The target is a DUF3231 family protein from Mesobacillus, possibly a single domain of it: MDMENNHVHIKLTTAEIATLWRTYIQNTAVRCFYKYFLQYLQDEEIKSIIKETVVLVETVIGKVETIFEKENFPIPKGFSDKDIDLSAPALYTDLFALSFLYRGGQVIIPQYANTLSRVTRIDIYNFYGVFKQ

The starting design is a 63-residue minibinder: PPIDDLEEIVRNIANSENFVDNIFDIIDVFTDFFMNADSEEDVEYILEQYDEYKELLDEYFSQ

Predicted complex (target, then binder):
């Protein structure tokens, strides 16, 4: 039913929906944590790493939104500044924030690599393939 | 698990003592249900369940 006259449009599979949905929700949540860390971190090198990571996170969020909009899939309610009190006293040390970044990379990058074996559309494959390297 | 179990599974995790800390566990539950969905109706049901969960979570954070 979704085959168009002069174009082949292949719908997202449930695996592709699952991975894109997870990517979106996880990155909105991680963005909230990083914004909170930036309020209280003192080490400028750690802050610089987090700022660079937020830029990447926001790029990923935007790309997934574009994919969902193109596919007419509803954009999920992500996490936002409402989900964290940025004025709260510092609860974490700079060392904890760095550990969070390291552990996040150890979990998220393998998830994206694992996704490559489960997607069929070339545009979704290429999206996740950027993170393999 | 069957798709009809989703609401109970989410509720059980969300009612644990570590409600806020369980957000990532909830994300994993929804991901697994999307992964194994058999129809567009199942996908729509999963989306509805997530919207309900997120509304409850937003209410919790807004006080």
């Amino acid at each position: 039913m979704d085959m168009e006259n002069n174009h082949v449009h292949i719908k997202l599979t449930t695996a592709e929906i699952a991975t894109l949905w997870r990517t979106y929700i996880q990155n909105t949540a991680v963005r909230c944590f990083y914004k909170y860390f930036l309020q209280y971190l003192q080490d400028e090198e750690i802050k610089s790493i987090i700022k660079e990571t937020v830029v990447l996170v926001e790029t990923v969020i935007g790309k997934v939104e574009t994919i969902f909009e193109k596919e007419n899939f509803p954009i999920p309610k992500g996490f936002s500044d409402k989900d964290i009190d940025l004025s709260a006293p510092a609860l974490y040390t700079d060392l904890f924030a760095l550990s969070f970044l390291y552990r996040g990379g150890q979990v998220i990058i393998p998830q994206y690599a694992n996704t490559l074996s489960r997607v069929t559309r070339i545009d979704i494959y290429n999206f996740y393939g950027v993170f393999k390297q | 698990p069957p798709i009809d179990d989703l609401e109970e599974i989410v509720r059980n995790i969300a009612n644990s003592e570590n409600f806020v800390d369980n957000i990532f566990d909830i994300i994993d539950v929804f991901t697994d249900f999307f992964m194994n969905a058999d129809s567009e109706e199942d996908v729509e049901y999963i989306l509805e369940q997530y919207d309900e969960y997120k509304e409850l979570l937003d209410e919790y954070f807004s006080q």

The site combines a helical surface, including target I17, A18, W21, R22, I25 and F33, with a loop bearing F73, K77 and F79. The binder's helix 2 lies mainly against the helical part, while helix 3 follows the loop toward target D83. All structures and binding outcomes here are predicted by computation, and none is measured.

The first candidate carries T31A and F61V, which render the binder stickier toward the target in the model. In helix 2, A31 keeps the threonine's contact with target R22 and gives up A18. In helix 3, position 61 moves from target D83 to L86, a more natural partner for a nonpolar side chain. Binder V20 also gains target F33 and F100. Credit cannot be divided between the swaps, and both enter the running best.

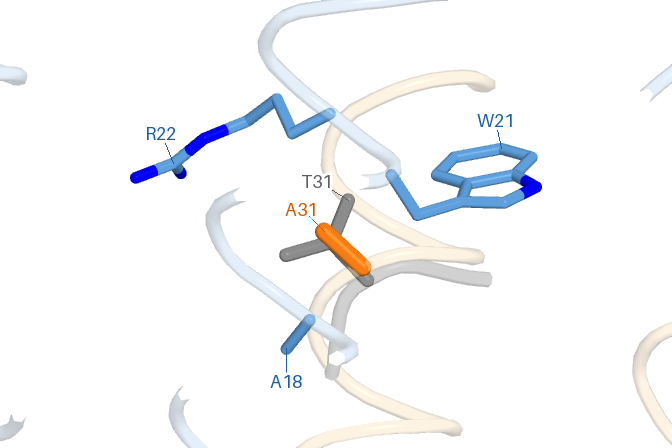
T31A beside target A18, W21 and R22, with the old side chain gray, the new one orange and target residues blue. Here and below, any dashes link polar atoms that lie close in one sampled model; only those that persist from model to model count as bonds in the text.

Under F34I, V43L and D58S, predicted binding is improved. I34 retains target I17, A18 and W21 with less bulk, and L43 remains marginal. In helix 3, S58 hydrogen-bonds to target D83 where the aspartate held a like charge, so relieved repulsion plausibly contributes. Binder A31 and L47 also reach target W21. All three swaps carry forward.

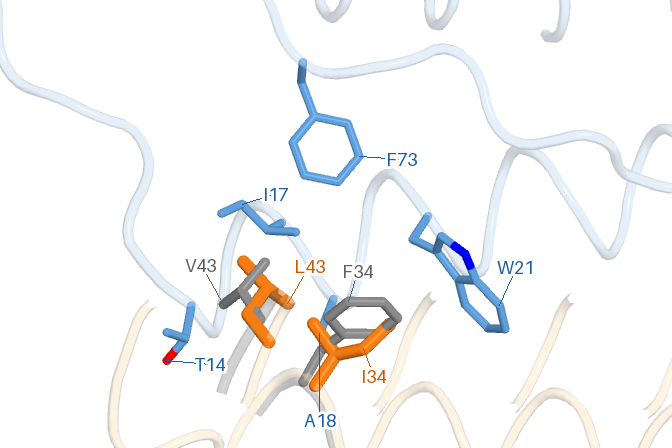
F34I and V43L with target T14, I17, A18, W21 and F73.

For L43W, L47F and K54A, all in helix 3, the computed effect on binding is strongly unfavorable. W43 packs against target I17 and F73, and F47 adds I17. However, A54 loses the lysine's salt bridge to target D83 and its packing on F79, while binder M35 loses its backbone hydrogen bond to target T14. The added aromatic contact apparently cannot compensate.

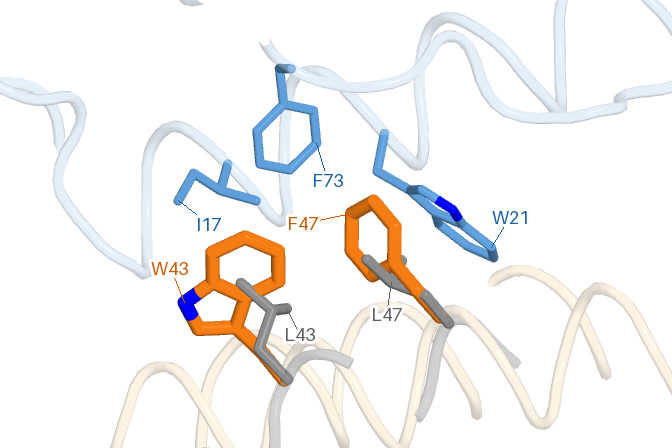
L47F and L43W with target I17, W21 and F73.

With D28N and Y50F applied, predicted binding is reduced. N28 trades a salt bridge to target R22 for neutral hydrogen bonds to R22 and Q111. F50 keeps target W21 and I25 and adds F79. The lost charge pair is a plausible cost, though the missing tyrosine hydroxyl may also matter.

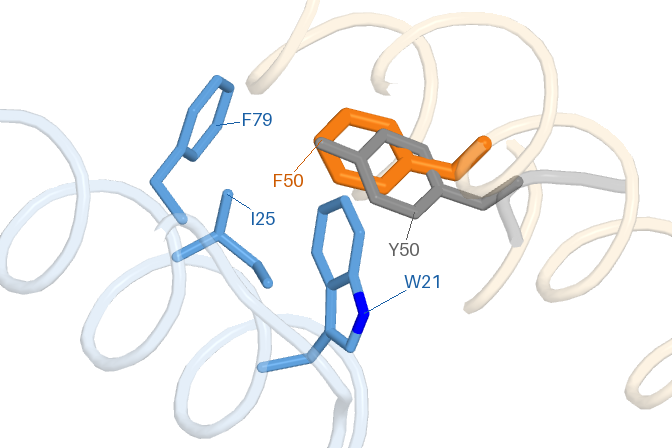
Y50F with target W21, I25 and F79.

If V20Y, I27W and A31T are introduced into helix 2, binding is expected to weaken sharply. Y20 loses target F33 and F100, and T31 exchanges W21 for A18. W27 reaches target A29, F79 and F100, while binder I23 and F24 lose contacts there, suggesting that the large ring displaces its neighbors.

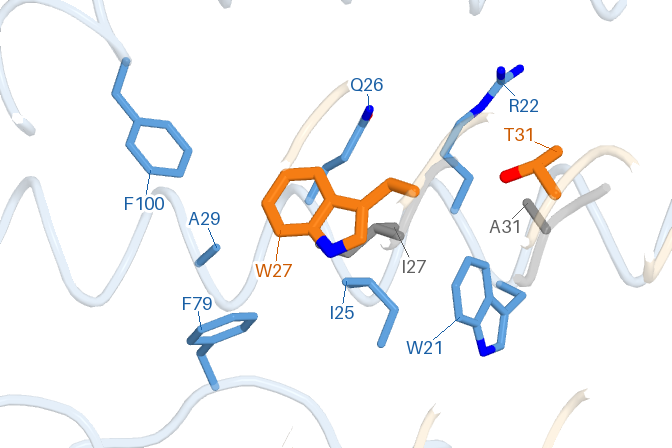
I27W and A31T with target W21, R22, I25, Q26, A29, F79 and F100.

I23D and I34W make the modelled binder far less sticky, with no reliable placement on the target. In the running best, I23 rests on target F79, and I34 on I17, A18 and W21. A charge beside the phenylalanine and a bulky ring in the second patch could each be disruptive.

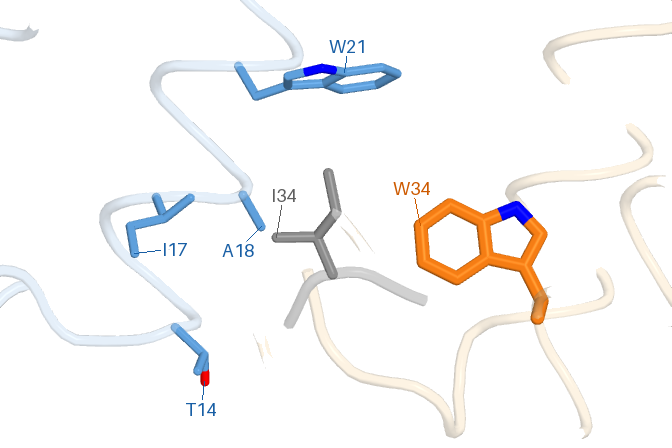
I34W, laid onto the earlier design's pose, with target T14, I17, A18 and W21.

Binding under V20R and A31K is predicted to be impaired. R20 leaves target F33 and F100 and only grazes Y92. K31 gives up target W21 and brings a positive charge close to R22. Both swaps put long cations where small nonpolar residues sit against aromatic rings, a likely mismatch.

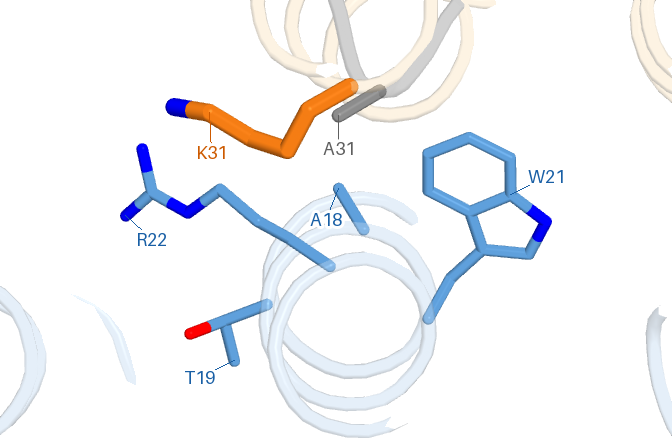
A31K with target A18, T19, W21 and R22.

The computed effect of D21W and I34W is unfavorable. The binder's new W21 packs on target F100 and R103, and W34 keeps the isoleucine's partners. Yet the binder shifts, and its M35 loses target T14 and A15. Both candidates containing W34 fall back, which hints at a size limit without isolating it.

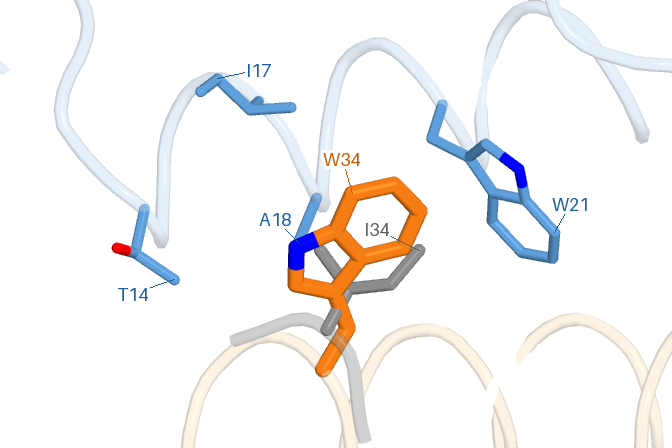
I34W with target T14, I17, A18 and W21.

With I27L, D51A and E55P applied, modelled binding is greatly reduced. L27 exchanges target R22 for W21, A51 loses K77, and binder I23 comes off target F79. E55 has little contact to lose, but proline lacks the backbone NH that a helix needs and may distort helix 3.

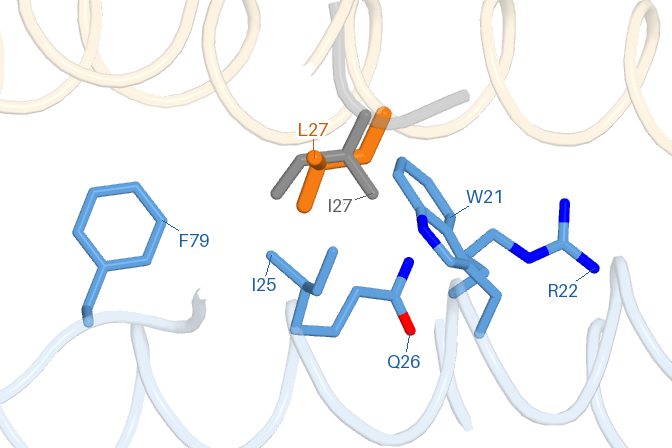
I27L with target W21, R22, I25, Q26 and F79.

If V20I and I23V are introduced, binding is expected to stay about the same. I20 adds target F37, Y92 and F96 to F33 and F100, while V23 keeps F79 and adds F33. Both remain branched and nonpolar, which seems sufficient here. The wider contact brings no clear gain, so the running best keeps V20 and I23.

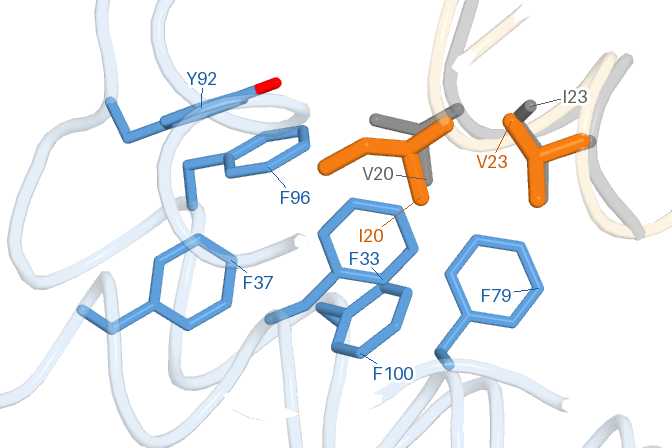
V20I and I23V with target F33, F37, F79, Y92, F96 and F100.

A31I, Y50N and S58Y leave the binder much less sticky in the prediction, and no dependable pose emerges. I31 may crowd target W21 and R22, N50 removes a ring from W21 and I25, and Y58 replaces the small hydrogen-bond partner of D83. Any of these could be responsible.

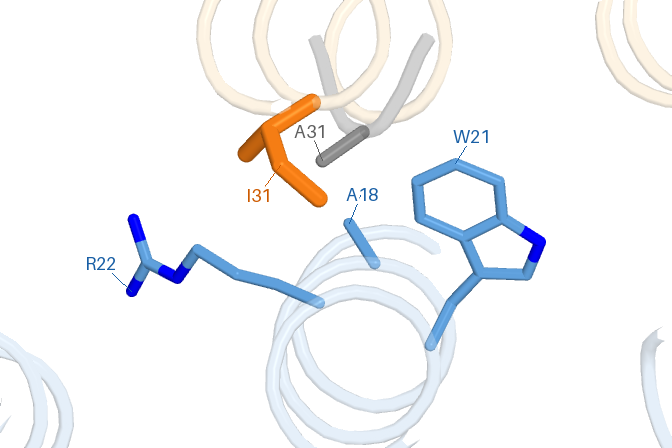
A31I with target A18, W21 and R22.

Under D51Q and S62H, predicted binding is preserved. Q51 packs on target K77 as the aspartate does, suggesting that this contact needs no negative charge. H62, at the end of helix 3, picks up target D85 without evident benefit. Neither swap is kept.

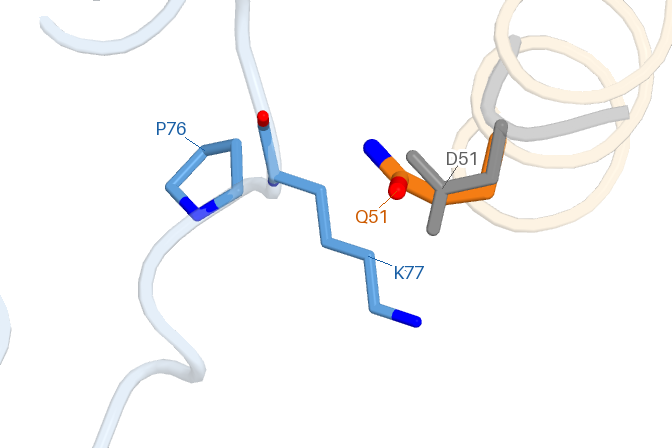
D51Q with target P76 and K77.

For I23V with D51Q, the computed effect is essentially null. V23 still meets target F79, and Q51 still meets K77. Each swap has now appeared in two neutral pairings, good evidence that it is tolerated. The running best is unchanged.

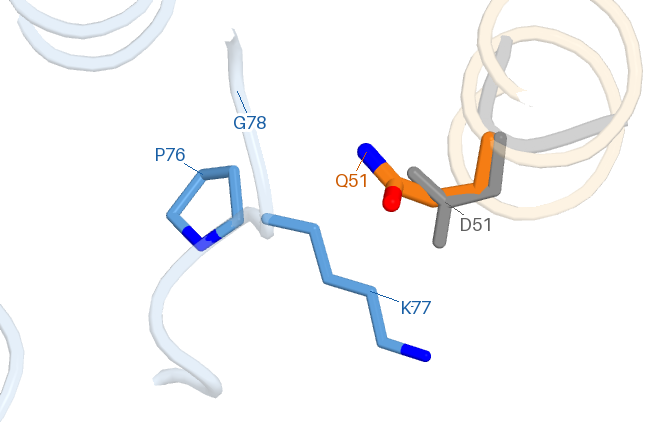
D51Q with target P76, K77 and G78.

With F24Y and F30Y applied, binding is predicted to drop. F24 lies across target Q26, A29, V30, F33 and F100, whereas Y24 retains only Q26. Y30 still packs on target W21. The contacts point toward position 24, where a hydroxyl probably suits the largely nonpolar surroundings poorly.

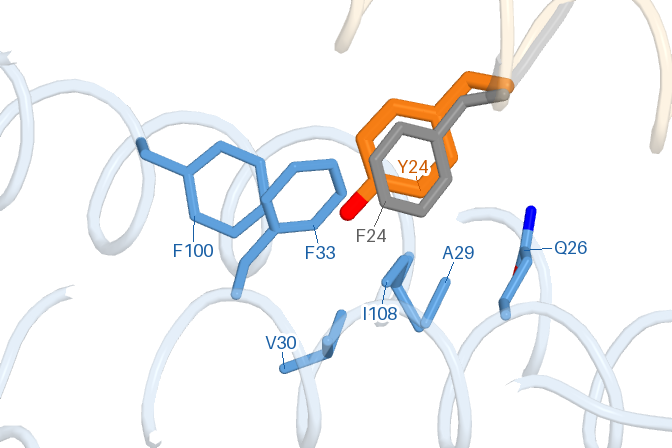
F24Y with target Q26, A29, V30, F33, F100 and I108.

If I27H, E40D and K54T are introduced, binding is expected to weaken greatly. The more polar H27 keeps target I25 but trades R22 and Q26 for W21 and F79. D40 loses only a faint contact with target K11. T54, short and uncharged, loses target F79 and D83, echoing the alanine at this position.

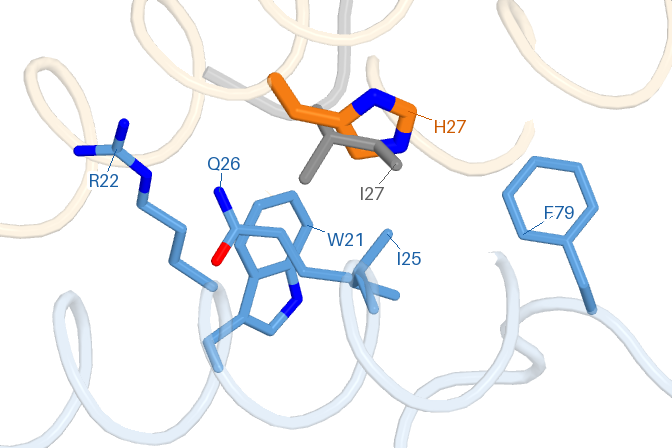
I27H with target W21, R22, I25, Q26 and F79.

F19Q and L43G render the modelled binder about as sticky as before. Q19 brushes target L86 as the phenylalanine does, and G43 gives up only slight contact with I17 and F73. Both positions appear peripheral. Binder M35 also loses its hydrogen bond to target T14, so that bond may be dispensable. The swaps are not retained.

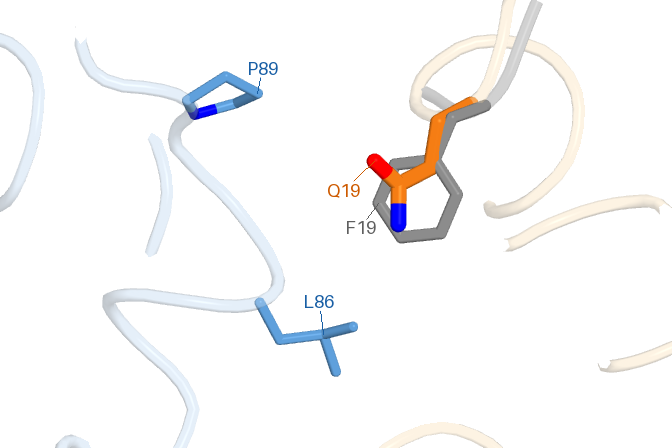
F19Q with target L86 and P89.

Under F24H, F30D and E55L, predicted binding is severely impaired, and the complex has no trustworthy pose. H24 puts a polar ring where phenylalanine covers target A29, V30 and F33, and D30 replaces a ring on target W21 with a charge. These seem likelier causes than L55, whose predecessor only skims target K77.

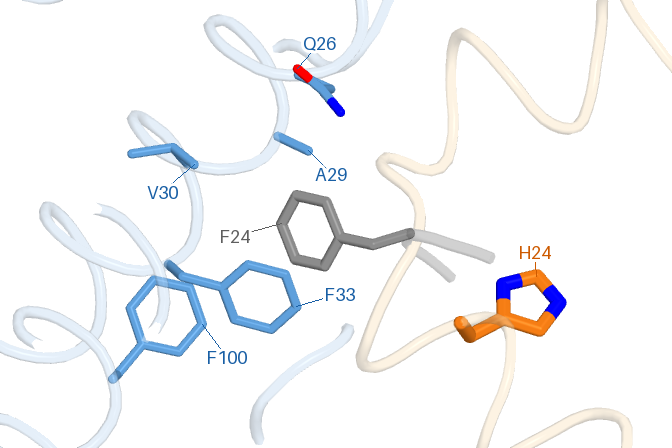
F24H, laid onto the earlier design's pose, with target Q26, A29, V30, F33 and F100.

The computed effect of D28L, E40K and L43I is strongly unfavorable. L28 still touches target R22 but cannot form a salt bridge. K40 loses the glutamate's faint contact with target K11, and I43 stays marginal. As with asparagine at 28, removing the acid accompanies a decline, though the charge reversal at 40 may contribute.

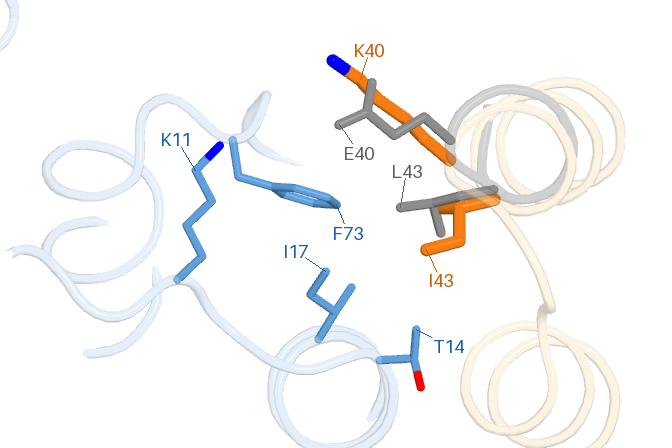
E40K and L43I with target K11, T14, I17 and F73.

The best design overall is the second candidate, carrying T31A, F34I, V43L, D58S and F61V. It has a confidently modelled interface and is predicted to bind far better than the start: PPIDDLEEIVRNIANSENFVDNIFDIIDVFADFIMNADSEEDLEYILEQYDEYKELLSEYVSQ

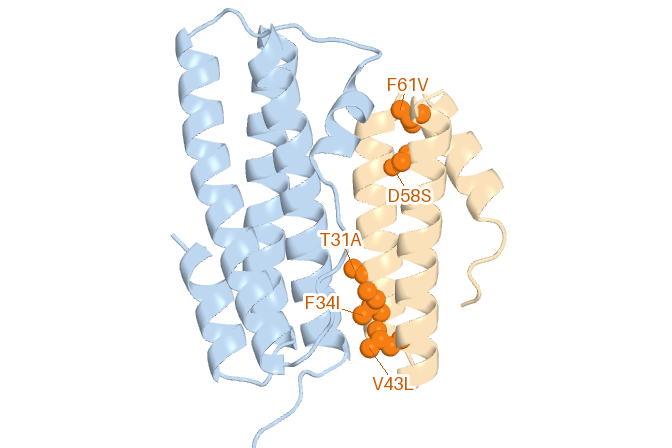
The final complex, with the target pale blue, the binder pale orange and side chains that differ from the start as orange spheres.

The predictions favor a closely fitted nonpolar face on helix 2, though every preference is inferred from combined swaps. Around target W21, they favor binder F30, a small A31 and a medium-sized I34, supported by L47 and Y50 from helix 3. Toward target F33, F79 and F100, they favor phenylalanine at binder 24 and valine or isoleucine at 20 and 23. Binder I27 covers target I25, and V61 meets target L86.

The favored polar partners are binder D28 for target R22, and binder K54 with a small, neutral S58 for target D83. Binder positions 19, 43, 51 and 62 tolerate some change. The models argue against charges or added polarity on the nonpolar face, extra bulk at 27, 31 or 34, like charges beside target R22 or D83, and proline within helix 3. Preserving the existing fit and salt bridges appears to matter more than adding contacts.